# Recognition of a DUF1636 protein by a nanobody

A surface rich in alanine gives a binder few large side chains to grip and few polar groups to pair with. Such is the site considered here, on a DUF1636 domain-containing protein from Alphaproteobacteria: two helical stretches and a short loop, with scattered charges among small apolar residues. The structures and effects described are computed predictions, evaluated at the interface, rather than measurements.

Target: MSESCRPRLIICTTCRAGHALEEGAATPGARLHAALERVIEDAGAPVELQATACLANCDRGCSGAIAMRGKWTYLLGLLSPEHAADLLAYSAAYAASASGTVLPSRRPASLQRMVMGRVPPLEPAR

Starting nanobody: DVQLQASGGGSVQAGGSLRLSCVASQNISDFAIIGWYRQVPGSQRERVALIIDTYIRYAGSVEGRFTISRDNAKNSIYLQMNNLKPEDSAVYYCRAIRSNDYWGQGTQVTVSS

Predicted complex (target, then binder):
Amino acid sequence: MSESCRPRLIICTTCRAGHALEEGAATPGARLHAALERVIEDAGAPVELQATACLANCDRGCSGAIAMRGKWTYLLGLLSPEHAADLLAYSAAYAASASGTVLPSRRPASLQRMVMGRVPPLEPAR
Amino acid sequence: DVQLQASGGGSVQAGGSLRLSCVASQNISDFAIIGWYRQVPGSQRERVALIIDTYIRYAGSVEGRFTISRDNAKNSIYLQMNNLKPEDSAVYYCRAIRSNDYWGQGTQVTVSS
């Protein structure tokens, strides 16, 4: 059992964000994931990054989620590749919050409206 | 465009201390990631210390000896370096990241045994 003390940031890499794509072009979601990989590596940030398939929110920009044991899971939308560093700062604030709640005024300005919903912790891990 | 001005470097004997400063031309509270890197000639820049919101991260080689801090009112980022060792000799660069990636011009730190 991995007792990661890190938030897991989940990014949909199939997300087109409502755009048609040129042949061979990466989706906006894949571009966001790649940008996050770079900034996490450069900063040595304590965030676990996970790619996923569609989260059923592609029309509202890039989608994602953030989760950590014992905290609320937040569903995220309205994301774009230029948000990578801000998402990392948000992830740090999320990890520092006992419930995972980060009030809009405490989020980076670019991410104040990104929360699409939340799910309570299912049960404590053993 | 954001400009970062690094200062506070110099020469010091092993065991000594230095305090680096980096002044930004805009509010440092606008950046998601701020911190310090260093580079020895012929090597790649290495991460020294970063602030990511409430997280503060140090390279293992400097943990316990260096302290990063910031003063938003002065738009300044600091690196307090204590118990300096010859291997800490390098050019130190401050960095600020949000949508764009900004670097200071560097300040030389030289530690003699």

Numbering runs sequentially along each chain, without an antibody scheme. At the start, the nanobody's CDR1 and CDR2 cover an apolar patch around target A85, L88 and A92, while framework residues meet the target from E41 to G44. Binder D53, R95 and R98 form salt bridges with target R106, D42 and D86, respectively. Every mutation is in the binder.

Round 1. Y55M, in CDR2, is predicted to place the design above the running best, here the starting sequence. The tyrosine rests on target P46, whereas methionine reaches both P46 and A92, perhaps because a flexible chain fits between them better than a ring. Neighbouring contacts also shift: binder Y37 moves its hydrogen bond from the backbone of target D42 to the side chain, R47 releases the backbone of target E41, and I52 leaves target A45. The mutation is kept.

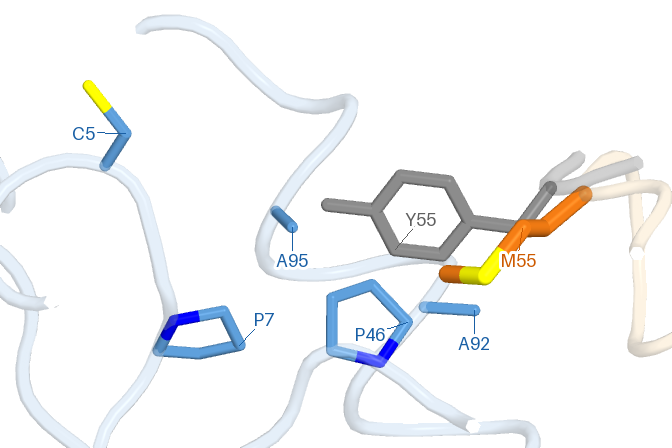
Y55M near target P46 and A92, with the old side chain in gray, the new one in orange and target residues in blue. Throughout, dashed lines are the polar contacts of just the one model drawn; the description keeps to bonds found in a majority of the models.

Round 2. The R98T variant, altered in CDR3, is modelled as neither stronger nor weaker than the running best. Arginine lies against target D86 and forms a salt bridge, while threonine offers it a hydrogen bond. A neutral donor apparently serves about as well as a charge. R98 stays.

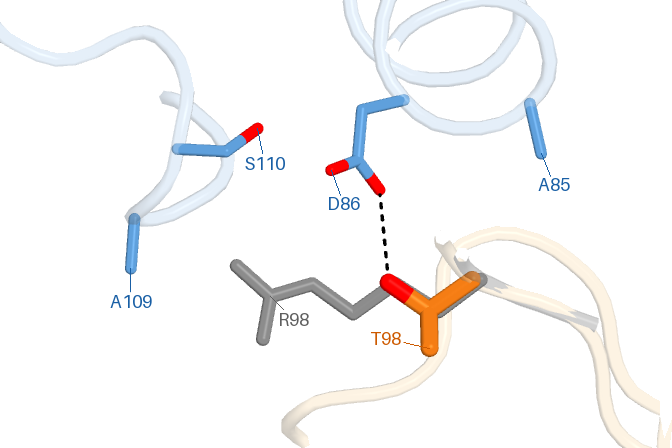
R98T with target A85, D86, A109 and S110.

Round 3. With L50F in CDR2, estimated affinity is lower than that of the running best. The ring extends leucine's contact with target A43 to G44, and binder I52 regains target A45, but Y37 loses its hydrogen bond to target D42. The added bulk may cost more in polar geometry than it earns in packing. L50 stays.

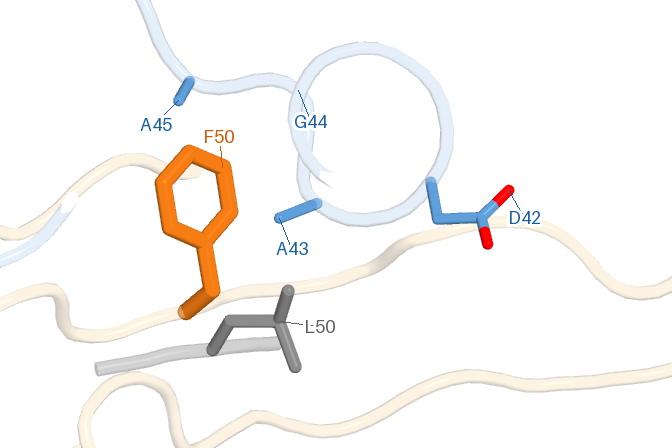
L50F beside target D42, A43, G44 and A45.

Round 4. I33M, in CDR1, falls far below the running best in the prediction. Isoleucine now only grazes target V39, A85 and L88, yet with methionine no reliable bound arrangement emerges. Such light contacts do not explain the loss, although the branched side chain may help shape the binding surface. I33 is retained.

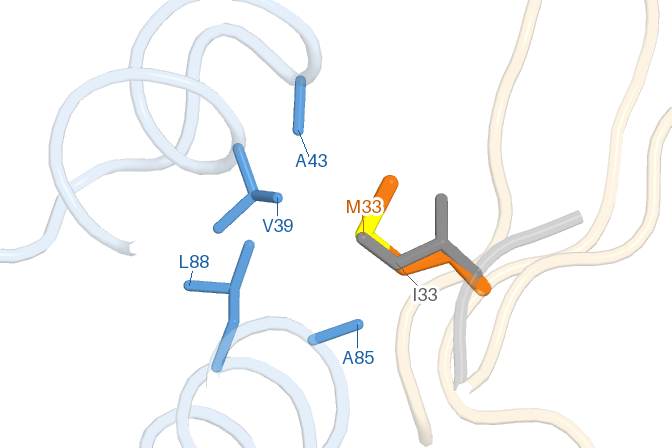
I33M with target V39, A43, A85 and L88.

Round 5. The I52V variant is predicted to be much the weaker binder. This CDR2 position touches target L88 and A89 with either side chain, but the hydrogen bond from binder Y37 to target D42 disappears. Removing a single carbon may loosen the fit enough to disturb contacts elsewhere. I52 is retained.

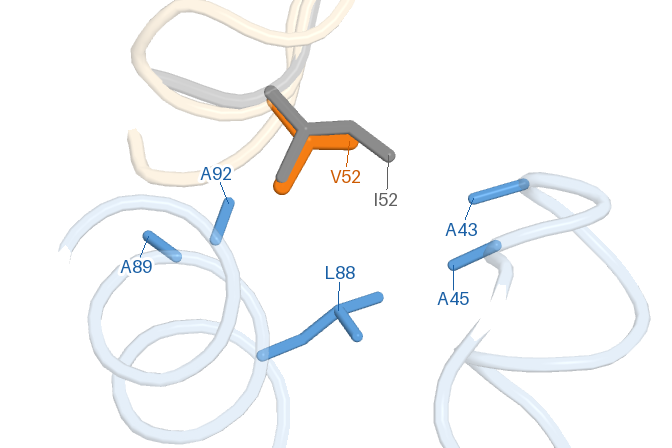
I52V among target A43, A45, L88, A89 and A92.

Round 6. For I33N, estimated affinity is far lower than that of the running best. A polar amide replaces the hydrocarbon beside target V39, A85 and L88, and the complex cannot be modelled with confidence. Since apolar methionine fares similarly, the requirement is probably isoleucine's shape as well as its hydrophobicity. The mutation is dropped.

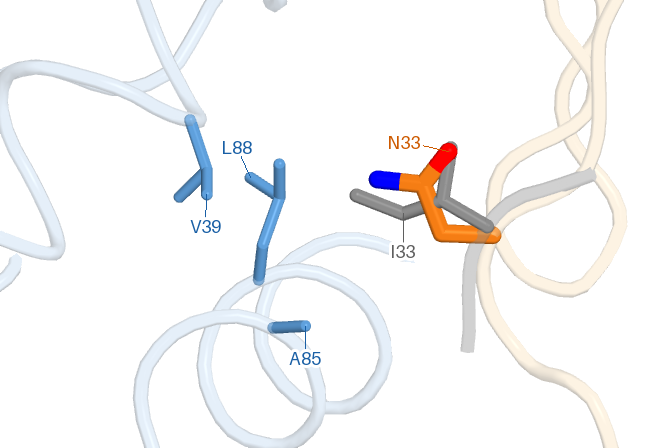
I33N laid onto the earlier design's pose, beside target V39, A85 and L88.

Round 7. Computation places M55L level with the running best. Leucine spans target P46 and A92 just as methionine does, suggesting that this spot suits an aliphatic chain of about that size, with or without sulfur. M55 stays.

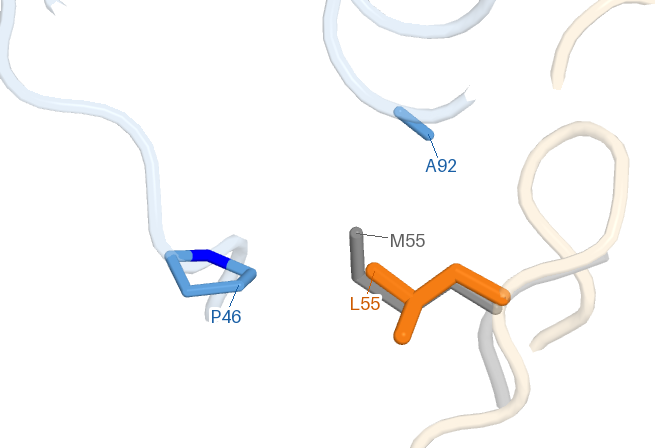
M55L with target P46 and A92.

Round 8. The R57S variant, in CDR2, is expected to bind about as strongly as the running best. Arginine hydrogen-bonds to the backbone of target G44 and leans on P46, whereas serine bonds to the backbone of A43. Binder R98 also loses its salt bridge with target D86. The loop's backbone seems to accept either donor, and R57 stays.

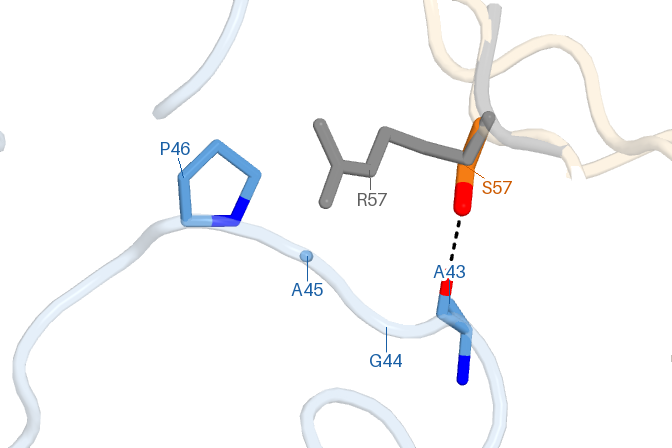
R57S along target A43, G44, A45 and P46.

Round 9. With I97L in CDR3, estimated affinity is higher than that of the running best. Isoleucine only brushes target A85, but leucine settles against it. The two are isomers, so the gain plausibly comes from shape: branching farther from the backbone brings more hydrocarbon to the alanine's methyl group. L97 is carried forward.

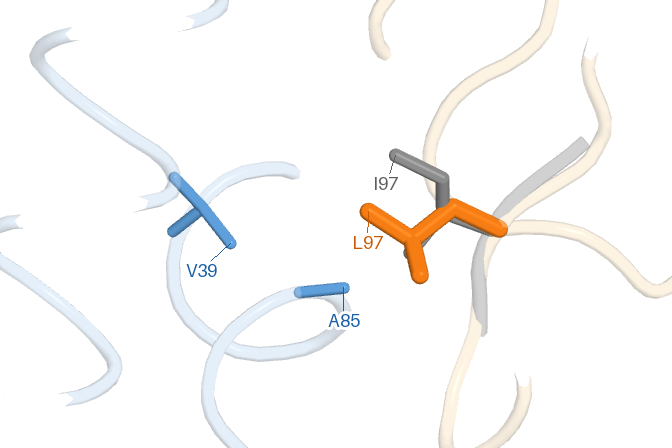
I97L with target V39 and A85.

Round 10. A32V, in CDR1, is predicted to rank far below the running best. Alanine sits directly against target A85, and the valine variant finds no dependable binding mode. There is probably too little room against the helix for two more methyl groups. A32 stays.

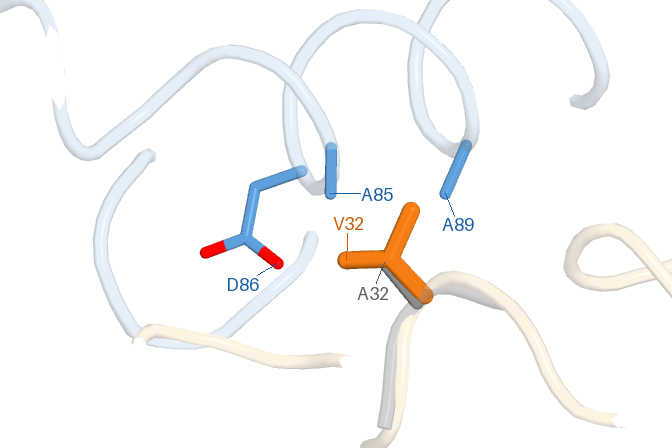
A32V laid onto the earlier design's pose, beside target A85, D86 and A89.

Round 11. The variant combining T54V in CDR2 with R98T is modelled as the stronger binder. Threonine 54 skims target A96, while valine also lightly touches A92 and R106. At binder position 98, a hydrogen bond again replaces the salt bridge to target D86. R98T alone made little difference earlier, which hints at a benefit from the more apolar valine, but that was before I97L, and T54V is not tested alone. Both mutations are kept.

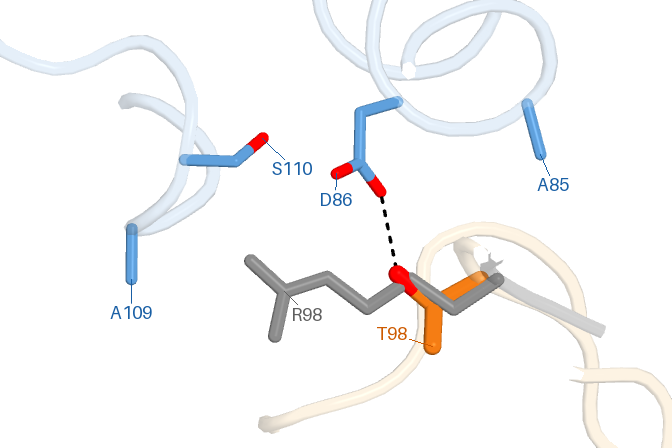
R98T, one of this round's two mutations, with target A85, D86, A109 and S110.

Round 12. For D53R in CDR2, estimated affinity is lower than that of the running best. Aspartate lies against target A89 and A93 and pairs with R106. Arginine keeps A89 and reaches target P108, but gives up A93 and the salt bridge. Bringing like charges together is a likely cost, and D53 stays.

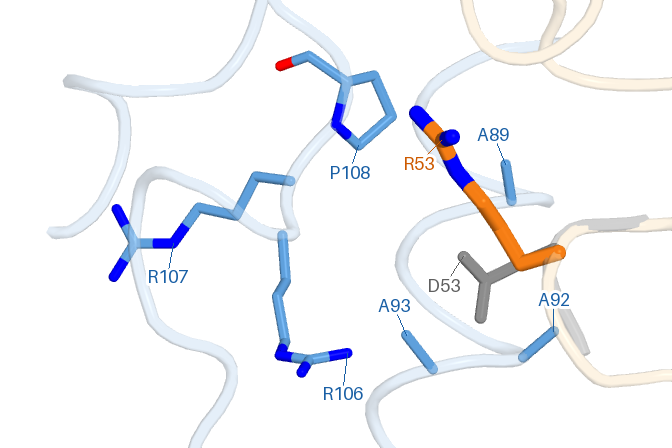
D53R among target A89, A92, A93, R106, R107 and P108.

Round 13. Together, D53E and the CDR3 mutation R95T are predicted to fall far below the running best. The original residues form salt bridges with target R106 and D42, respectively, and the variant yields no trustworthy complex. Glutamate keeps the charge but lengthens the chain, while threonine loses both charge and reach. Either could be responsible, and neither is kept.

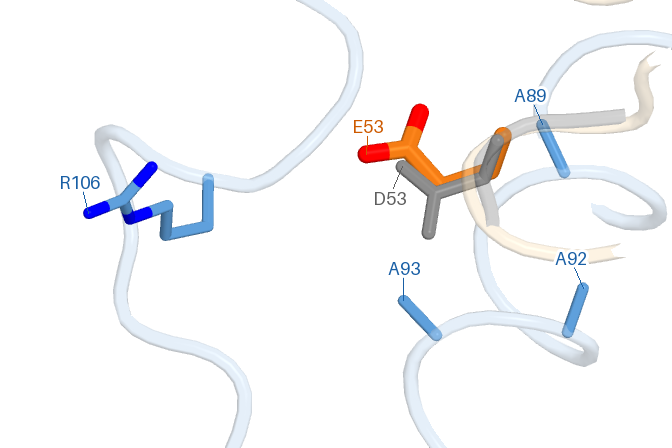
D53E, one of this round's two mutations, with target A89, A92, A93 and R106.

Round 14. The T98E variant is expected to be the weaker binder. Threonine's hydrogen bond to target D86 gives way to glancing contact with A85 and D86. Arginine and threonine can both donate to a carboxylate, whereas glutamate presumably repels it. T98 stays.

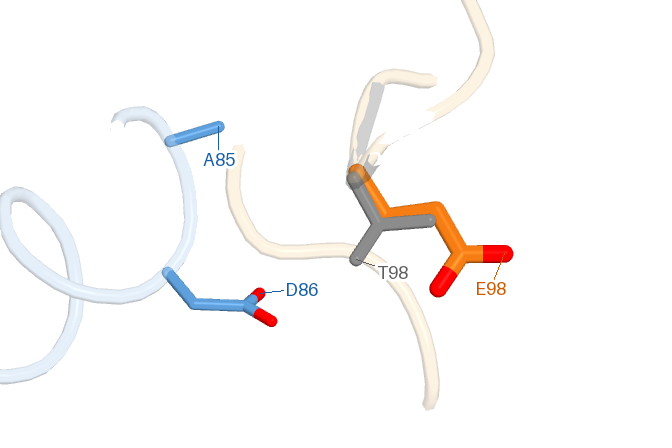
T98E with target A85 and D86.

Round 15. With A32L, estimated affinity is far lower than that of the running best. Alanine nestles against target A85 and D86, but leucine lies on A89 and P108 instead. Binder I33 gains contact with target A85 and L88, while I52 leaves target A89 and T98 loses its bond to target D86. As with valine, extra bulk seems not to fit, here displacing the interface. The mutation is dropped.

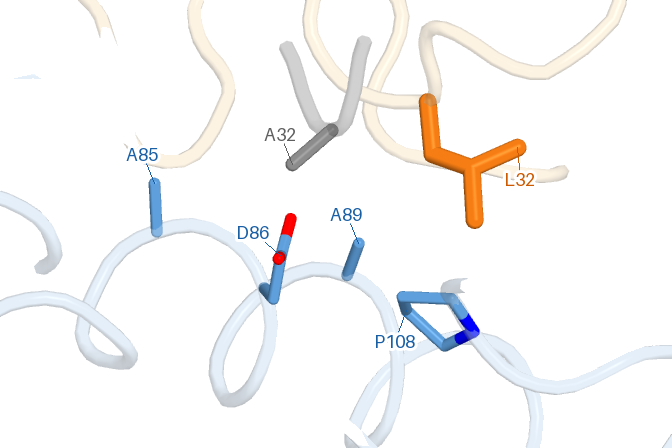
A32L with target A85, D86, A89 and P108.

Round 16. Prediction places D53G with R95Y far below the running best. Glycine scarcely meets target A89 and tyrosine holds no consistent contact, so the salt bridges to target R106 and D42 both vanish. Binder Y37 also disengages from target D42, and I52 from target A89. The ion pairs may hold the surfaces in register, though their separate contributions are unresolved. Neither mutation is kept.

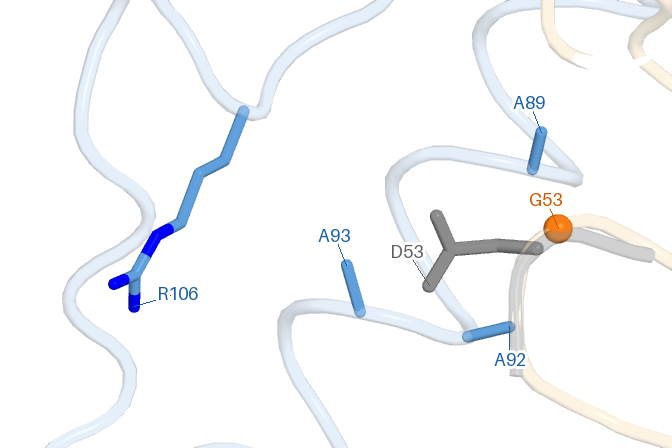
D53G, one of this round's two mutations, with target A89, A92, A93 and R106.

Round 17. The variant carrying L97A and T98Y is predicted to be much the weaker binder. Leucine covers target A85 and threonine bonds to D86, but their replacements leave the bound geometry uncertain. Lost packing, an oversized ring or both could account for this. Neither is kept.

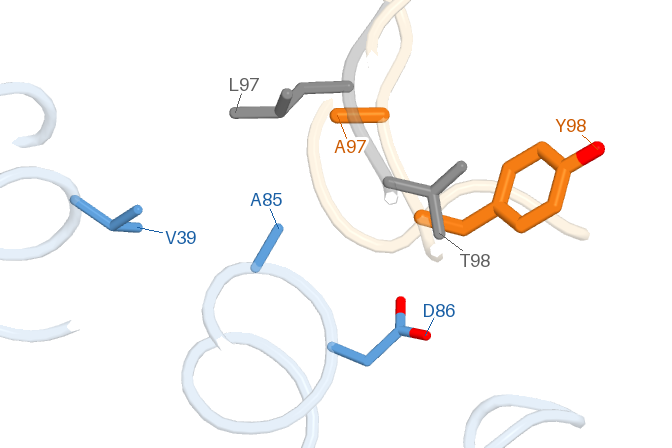
L97A and T98Y with target V39, A85 and D86.

The best design overall is that of round 11, carrying T54V, Y55M, I97L and R98T. Its interface is modelled with confidence, and it is predicted to bind far better than the starting nanobody.

Final nanobody: DVQLQASGGGSVQAGGSLRLSCVASQNISDFAIIGWYRQVPGSQRERVALIIDVMIRYAGSVEGRFTISRDNAKNSIYLQMNNLKPEDSAVYYCRALTSNDYWGQGTQVTVSS

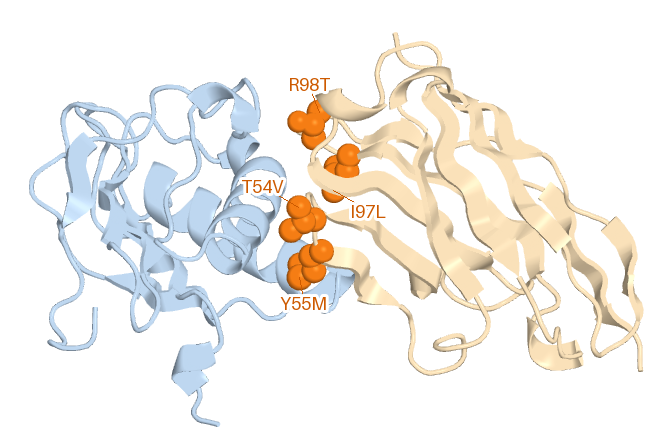
The final complex, with the target in pale blue, the binder in pale orange and side chains that differ from the start as orange spheres.

For this target, the predictions favor closely fitted aliphatic side chains. Binder position 32 prefers alanine against target A85 and D86, with isoleucine next door at 33. Leucine suits 97 over target A85 and 50 over target A43, isoleucine suits 52 over target L88 and A89, and methionine or leucine suits 55 between target P46 and A92. Valine at 54 may help.

Around this core, the predictions favor matched polar groups: binder D53 facing target R106, Y37 and R95 facing target D42, a hydrogen-bond donor at 98 for target D86, and donors at 47 and 57 for the target backbone from D42 to G44. They disfavor enlarging position 32, replacing I33, shortening I52, putting a ring at 50 or 55, changing D53 and R95 together, and setting a like charge opposite target R106 or D86.